# CoA transferase and a nanobody: how each change at the interface fared

The target is a bacterial CoA transferase (possibly a single domain of it), with this sequence: MLPLSGVTVVALEQAVAAPFATRQLADLGARVIKVERPGAGDFARDYDRTVHGESSYFVWLNRGKESIELDIKSAADRAVLDAIIDRVDVLVQNLTPGAVERLGLDAVTLRERRPVPPASIAGQEAPMGAVPRLGEHNDLLRAEFLAPRDVVGR

The binder is a nanobody, and its starting sequence was: QVQLVESGGGLVQAGGSLKVSCAASGRAFSTIHMAWFRQAPGKEREFVSGITSGGGTKYADSVKGRFTISRDNTKNTVSLQMDSLKPEDTAVYYCAALLDPLFSIDDPEDMNYWGQGTQVTVSS

Predicted starting complex, target first:
């Protein structure tokens, strides 16, 4: 059992710094759900094509994560995002302060909605996970997080 | 805050070339995605070209093969080289910056910061 087994993280991230941090959490056994813009995804997917036609930045930073496409300007997709946030243990995001407040994802608003307890970590060998295709987990995650919580998502 | 200042606009004959530049300040430029938009009189602002922090590029169909976007992270500038200019390229050209994940480089509503614009006029 890895140190973060049973911990679920949702990440509103792009590029390098935040994806590097959440990749470390995935290596420790956390389930990391990466939220990406529809179609093009994380900008890092297009930085180069050196690893089997995919960006070496993206592969290195995102191995072991699940990917869902969400248009956060869509009311339907925003409801999915909110459902995920309400059920995960950790939210990681690197939005600008103006964007984080506009989306209601600032610390004060989230605390009123769902305070998240601290995670604890014990050292173990990290697993090697698959690199997600853009939106590979769309149907799975929509089904899981839109389902009623009282039956399945305990 | 990010401040964006365009330069290099002007009057040019059809078939000619022009280079517009945008200087960015106020934040680490290497982490910012940059785009050019343009607005002709009586029209909506439209995407022209974009370049991500990692150098990936995107072009509107109307300018592909004629325009080239580039960035210089040491000078904190993004440039748009415009070749084979046509009268329909006449517009105010705006530099814009995108900082947030989950947003699109080609949607003007997604941009965090805008420059003041520089006029490009292509005479027939």
């Amino acid at each position: 059992m890895l140190p973060l087994s049973g911990v679920t993280v949702v990440a509103l991230e792009q590029a390098v710094a935040a994806p590097f941090a959440t990749r470390q959490l995935a290596d420790l056994g956390a389930r990391v759900i990466k939220v990406e813009r529809p179609g093009a995804g994380d900008f890092a997917r297009d930085y180069d094509r050196t690893v089997h036609g995919e960006s070496s930045y993206f592969v290195w930073l995102n191995r072991g994560k699940e990917s869902i496409e969400l248009d956060i300007k869509s009311a339907a997709d925003r409801a999915v995002l909110d459902a995920i946030i309400d059920r995960v243990d950790v939210l990681v995001q690197n939005l600008t302060p103006g964007a984080v407040e506009r989306l209601g994802l600032d610390a004060v608003t989230l605390r009123e909605r769902r305070p998240v307890p601290p995670a604890s970590i014990a050292g173990q060998e990290a697993p090697m996970g698959a690199v997600p295709r853009l939106g590979e987990h769309n149907d799975l995650l929509r089904a899981e997080f839109l389902a009623p919580r009282d039956v399945v998502g305990r | 805050q990010v401040q964006l200042v365009e330069s290099g606009g002007g009057l040019v004959q059809a078939g000619g070339s022009l280079k517009v530049s945008c200087a960015a300040s106020g934040r680490a430029f290497s982490t910012i995605h940059m785009a050019w938009f343009r607005q002709a009189p009586g029209k909506e602002r439209e995407f022209v070209s974009g370049i991500t922090s990692g150098g990936g590029t995107k072009y509107a169909d109307s300018v592909k093969g004629r325009f080239t976007i580039s960035r210089d992270n040491t000078k904190n500038t993004v440039s748009l080289q415009m070749d084979s200019l046509k009268p329909e390229d006449t517009a105010v050209y705006y530099c814009a910056a995108l900082l947030d994940p989950l947003f699109s480089i080609d949607d003007p509503e997604d941009m965090n910061y805008w420059g003041q614009g520089t006029q490009v006029t292509v005479s027939s």

Every structure and every effect on binding described here was computed from models of the interface; nothing was measured in an experiment.

## The tip of CDR3 and its neighbors

The first variant was P101R/F103Q, two changes in the binder's CDR3. P101 packed against the target's L12, E13, Q14, N94 and L95, while F103 rested on I72. With P101R/F103Q in place, predicted binding worsened, so the starting design remained the current lead. Neither new side chain could be placed reliably in the model. One plausible factor is that glutamine, being polar, is a poor substitute for phenylalanine against the hydrophobic I72, but the two changes were never separated.

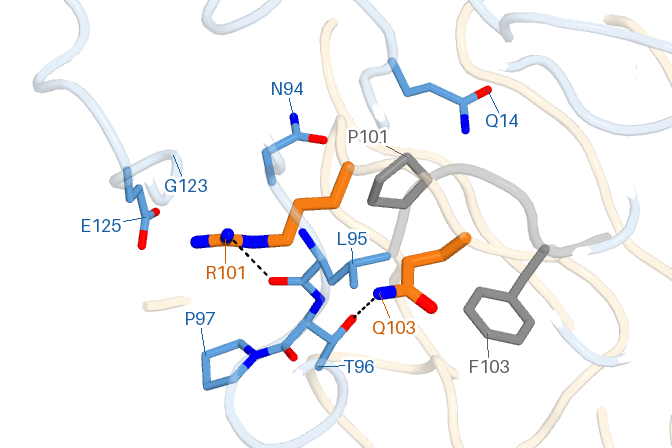
Close-up of P101R/F103Q near the target's Q14, N94, L95, T96 and P97, with the old side chains in gray, the new ones in orange and the target in blue. These views use one predicted model apiece and draw its polar contacts as dashes; only those that persist from model to model count as bonds in the text.

Next came G54R/L102F. G54, in the binder's CDR2, had only a marginal contact with the target's Y47. L102, in CDR3, was much busier, packing on L12, V35, E36 and I72. Predicted affinity following G54R/L102F turned out lower, and the lead stayed as it was. The model gave no dependable position for either new residue. Phenylalanine is bulkier than leucine and may not fit as well among those target residues, though the arginine could equally be to blame.

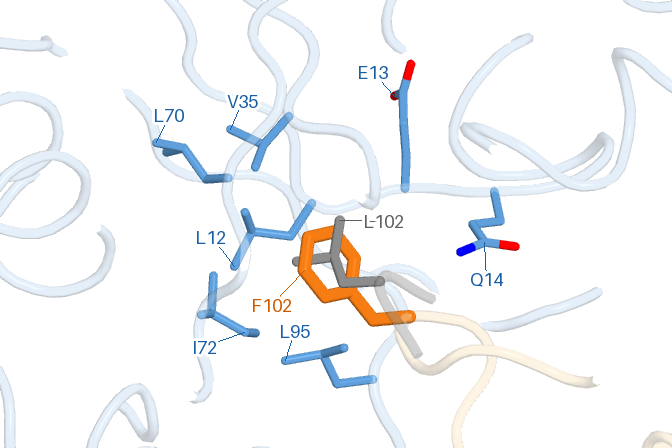
Close-up of L102F with the target's L12, V35, L70, I72 and L95.

L98F was a single change. L98, at the start of the CDR3 contacts, packed on the target's F43. The change seemed to hurt: binding was predicted to be worse than the current lead's, so L98 was kept. On paper, an aromatic ring facing F43 sounds attractive, but the model didn't settle on a position for it. The extra size of phenylalanine may have been the problem, and the contacts can't confirm that.

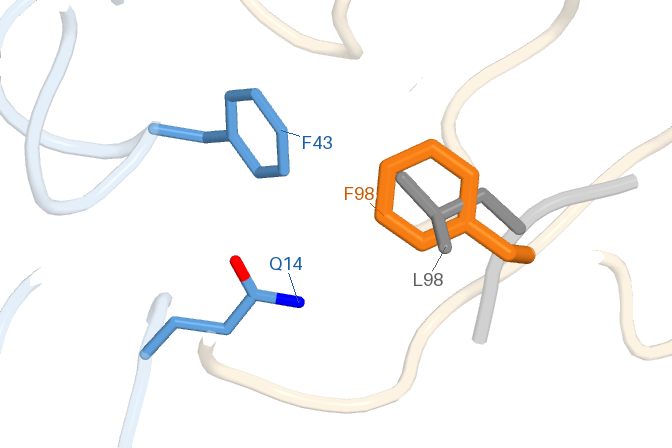
Close-up of L98F with the target's Q14 and F43.

D100N/P101H/F103L changed three CDR3 residues at once, starting again from the original design. D100 packed on L95 and T96 and hydrogen-bonded to T96, both to its side chain and to its backbone. P101 and F103 had the contacts described earlier. The variant's predicted affinity rose far above the running best, and all three changes were carried forward.

The whole binding pose shifted. N100 now hydrogen-bonded to N94 and to the backbone of L12, and packed on L95. H101 used its own backbone to hydrogen-bond with Q14 and R37, and packed on R37 and F43. L103 packed on L95, T96 and A99. Elsewhere, E109 and D110 formed salt bridges with R102, while L99 lost its backbone hydrogen bond to Q14. The new acid-to-arginine pairs probably helped, but with three changes and a moved pose, no single one can take the credit.

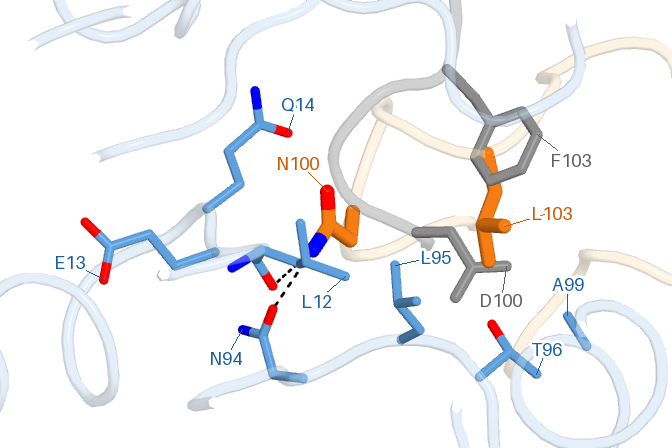
Close-up of D100N and F103L with the target's L12, N94, L95, T96 and A99.

## The far end of CDR3

N112H changed a residue near the end of CDR3. In the new lead, N112 hydrogen-bonded to the target's T96 and packed on it. For the N112H variant, predicted binding affinity declined, so the asparagine stayed. The contacts don't explain this. H112 kept both interactions with T96 and added a hydrogen bond to the backbone of N94, and T31 and H101 of the binder each picked up a hydrogen bond to Q14. It's a useful reminder that a longer contact list doesn't guarantee a better prediction.

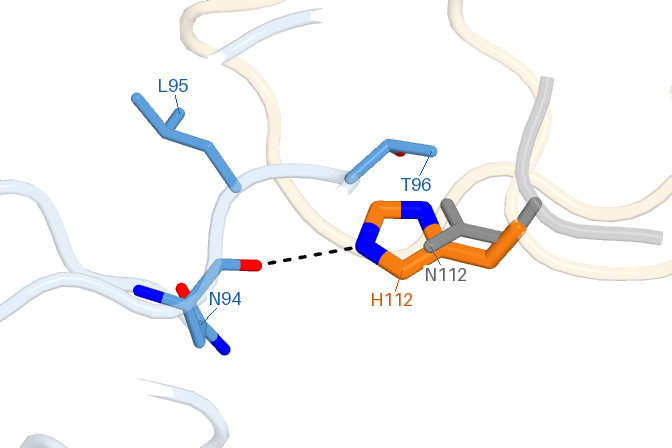
Close-up of N112H with the target's N94, L95 and T96.

S104D/E109S put an acid in at one CDR3 position and took one out at another. S104 hydrogen-bonded to the target's K73. E109 formed a salt bridge with R102, packed on it, and also reached it with a backbone hydrogen bond. With S104D/E109S, predicted binding improved, and both changes joined the lead. D104 formed salt bridges with R37 and K73. S109 gave up the salt bridge to R102 but held on to it through hydrogen bonds from both side chain and backbone. L103 also gained a backbone hydrogen bond to R37. A negative charge between two basic target residues is a likely contributor, although the pair was not tested separately.

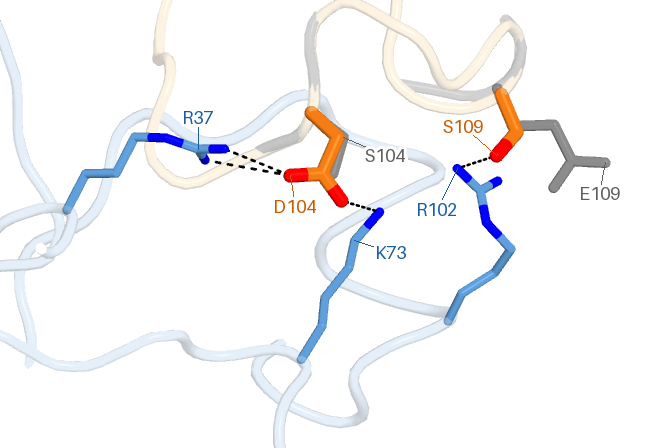
Close-up of S104D/E109S with the target's R37, K73 and R102.

## CDR2, CDR1 and position 102

G54S returned to CDR2, where G54 no longer had any steady contact with the target. The change seemed to do nothing: predicted binding was about level with the lead, and G54 was kept. S54 only brushed F43 and D46, while neighboring S53 gained a hydrogen bond to Y47 and packed on it. The small serine probably sits too near the edge of the contact area to matter much.

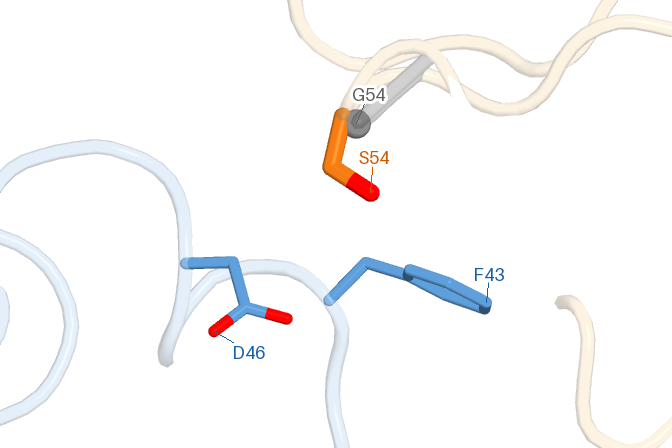
Close-up of G54S with the target's F43 and D46.

T31Y/L102Y paired a CDR1 change with one in CDR3. T31 made only slight contact with the target's V16 and Y47. L102 now packed on L12, V35, E36, R37 and L95. The variant's affinity was predicted to sink far below the running best, and neither change was kept. Neither tyrosine had a trustworthy position in the model. Tyrosine is both larger and more polar than leucine, which may suit this mostly hydrophobic contact poorly, but T31Y could have contributed too.

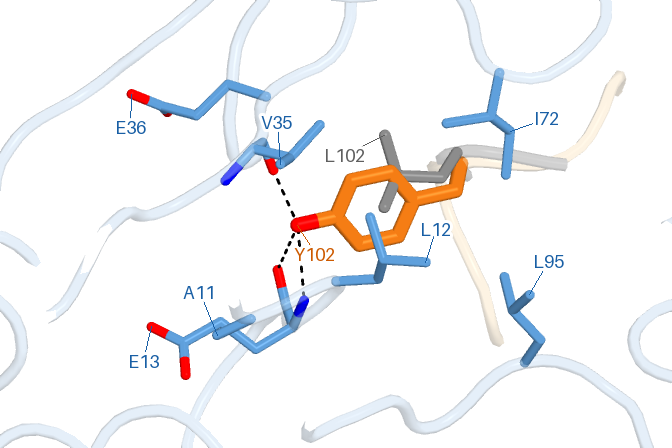
Close-up of L102Y with the target's L12, V35, E36, I72 and L95.

S30A/L102Y tried the same tyrosine with a different CDR1 partner. S30 only grazed Y47, and L102 had the same contacts as before. For this variant, predicted affinity again declined by a large margin, leaving the lead untouched. The new side chains could not be placed with confidence here either. The same mismatch of size and polarity at 102 is the likelier reason, since S30 had little contact to lose, but L102Y was never tried alone.

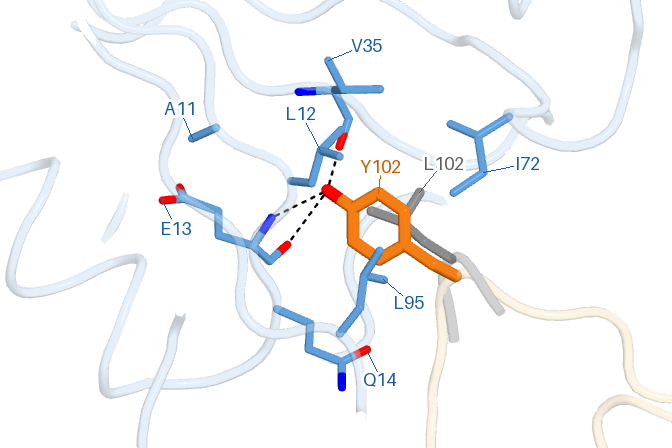
Close-up of L102Y, from the variant that also carried S30A, with the target's L12, V35, I72 and L95.

## Positions 100, 110 and 102 in CDR3

N100E/D110G altered two well-connected residues. N100 hydrogen-bonded to N94 and to the backbone of L12, and packed on L95. D110 formed salt bridges with K73 and R102, plus a backbone hydrogen bond to T96. With N100E/D110G, predicted binding worsened severely, and the lead stood. The model offered no reliable contacts for E100 or G110. Glycine has no charge to offer K73 and R102, so losing those salt bridges is a reasonable suspect, but the share owed to N100E is unknown.

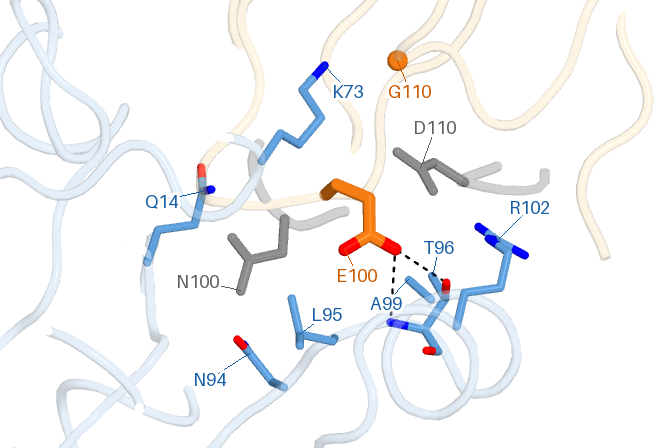
Close-up of N100E/D110G with the target's K73, N94, L95, T96 and R102.

L102F came up again, this time alone. L102 still packed on L12, V35, E36, R37 and L95. Predicted affinity following the change turned out far lower, so leucine was retained. F102 had no well-defined placement. Because nothing else changed, this drop does belong to position 102, and the larger aromatic side chain probably fits less well than leucine.

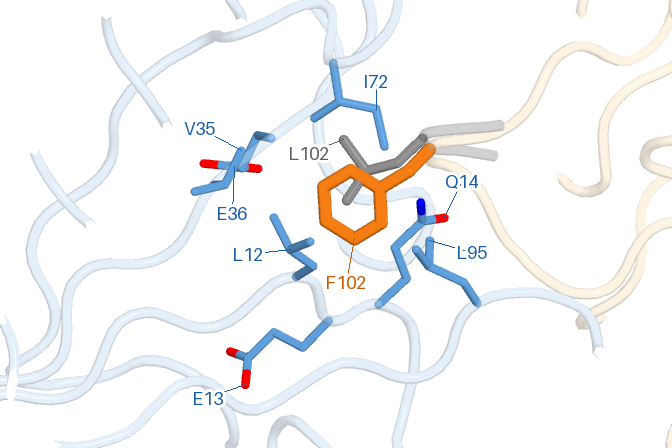
Close-up of L102F on its own with the target's L12, V35, E36, I72 and L95.

G54L/N100Y/L103I spread three changes over CDR2 and CDR3. G54 had no steady contact. N100 had its hydrogen bonds to N94 and the L12 backbone. L103 packed on L95, T96 and A99 and made a backbone hydrogen bond to R37. Together the changes seemed to hurt badly, with predicted binding far below the lead's, and none was adopted. No new side chain was confidently positioned. Replacing the compact amide of N100 with a bulky aromatic ring may have cost those hydrogen bonds, but the three effects can't be untangled.

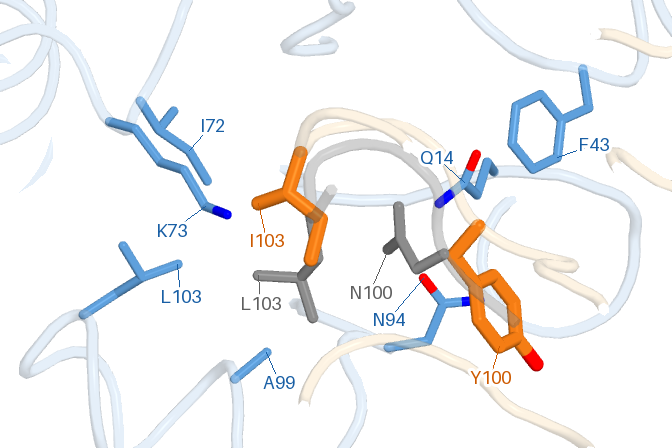
Close-up of N100Y/L103I with the target's Q14, I72, N94, A99 and L103.

## The loops beside F43 and Y47

S53A removed a hydroxyl in CDR2, where S53 had only light contact with the target's F43. The variant's affinity was predicted to rise above the running best, and S53A was carried forward. A53 packed on F43, and S30 gained a backbone hydrogen bond to Y47. Alanine is small and nonpolar, which probably suits the aromatic F43 better than serine does.

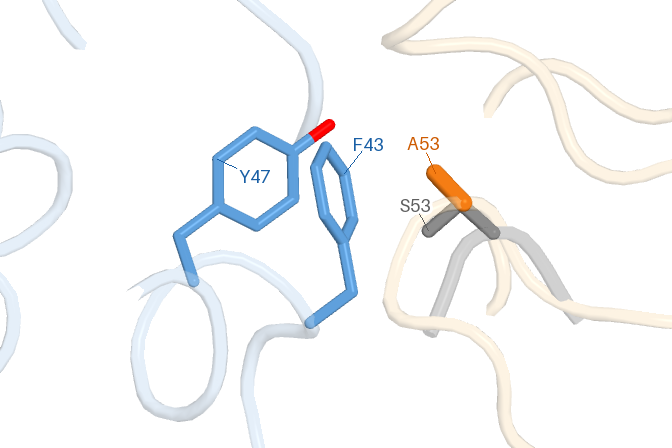
Close-up of S53A with the target's F43 and Y47.

S30G followed in CDR1, where S30 had that new backbone hydrogen bond to Y47. For this variant, predicted affinity held steady, and S30 stayed in the lead. G30 made the same hydrogen bond. Since the backbone makes it, losing the serine side chain would be expected to matter little.

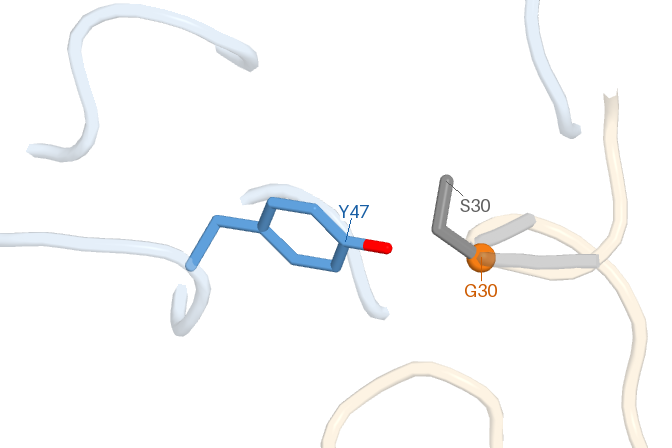
Close-up of S30G with the target's Y47.

A28Q, also in CDR1, changed a residue with no steady target contact. Predicted binding held at about the same level, so A28 was kept. Q28 just touched V16, and a polar side chain probably gains little from a glancing contact with a hydrophobic one.

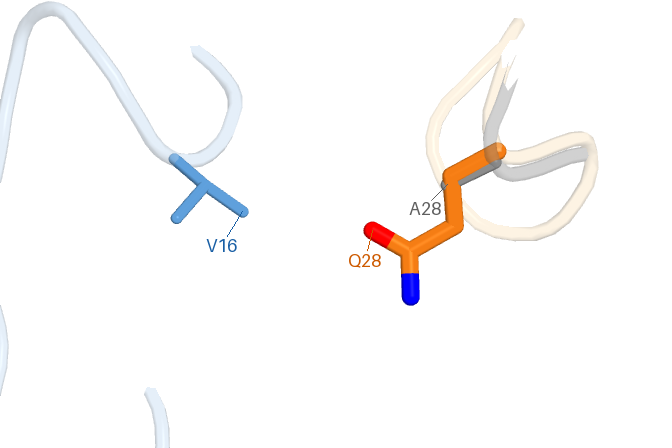
Close-up of A28Q with the target's V16.

L102F was then tried in the lead that now carried S53A. L102 packed on L12, V35, E36 and R37. Predicted affinity again turned out far lower, and leucine stayed. As before, F102 had no reliable position, and its greater bulk remains the simplest explanation.

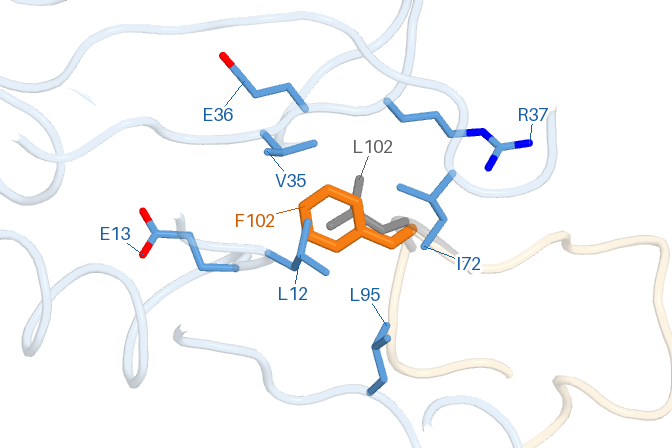
Close-up of L102F in the S53A background with the target's L12, V35, E36, R37 and L95.

The best design overall was therefore the lead carrying S53A, D100N, P101H, F103L, S104D and E109S, with binding predicted to be far better than the starting design's. Its sequence is: QVQLVESGGGLVQAGGSLKVSCAASGRAFSTIHMAWFRQAPGKEREFVSGITAGGGTKYADSVKGRFTISRDNTKNTVSLQMDSLKPEDTAVYYCAALLNHLLDIDDPSDMNYWGQGTQVTVSS

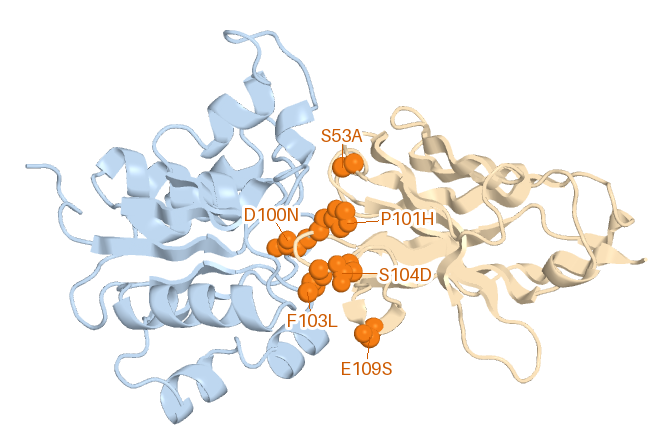
The whole final complex, with the target in pale blue, the binder in pale orange and the side chains that differ from the start as orange spheres.

## What this target wants from a binder

The predictions favor a CDR3 that combines a hydrophobic anchor with acidic side chains. The clearest lesson is at 102: keep leucine, which packs on L12, V35, E36 and R37. Phenylalanine alone was predicted to be far worse in two versions of the lead, and tyrosine did no better, though only in combinations.

The target's basic residues, R37, K73 and R102, call for negative charge. In the final model, D104, D107 and D110 supply it, while S109 keeps hold of R102 without a charge. The support for D104 and D110 comes from paired changes, so it is suggestive rather than isolated.

At 100, asparagine is favored for its hydrogen bonds to N94 and the L12 backbone. H101 and L103 arrived with it, so their separate worth is unknown. At 112, asparagine is preferred over histidine, for reasons the contacts don't reveal.

Around F43, the predictions favor small, nonpolar alanine at 53 and leucine rather than phenylalanine at 98. Positions 28, 30 and 54 tolerated the modest single changes tried there, so they look like poor places to seek large gains. Above all, avoid bulky aromatics at 102, and be wary of giving up the acid at 110.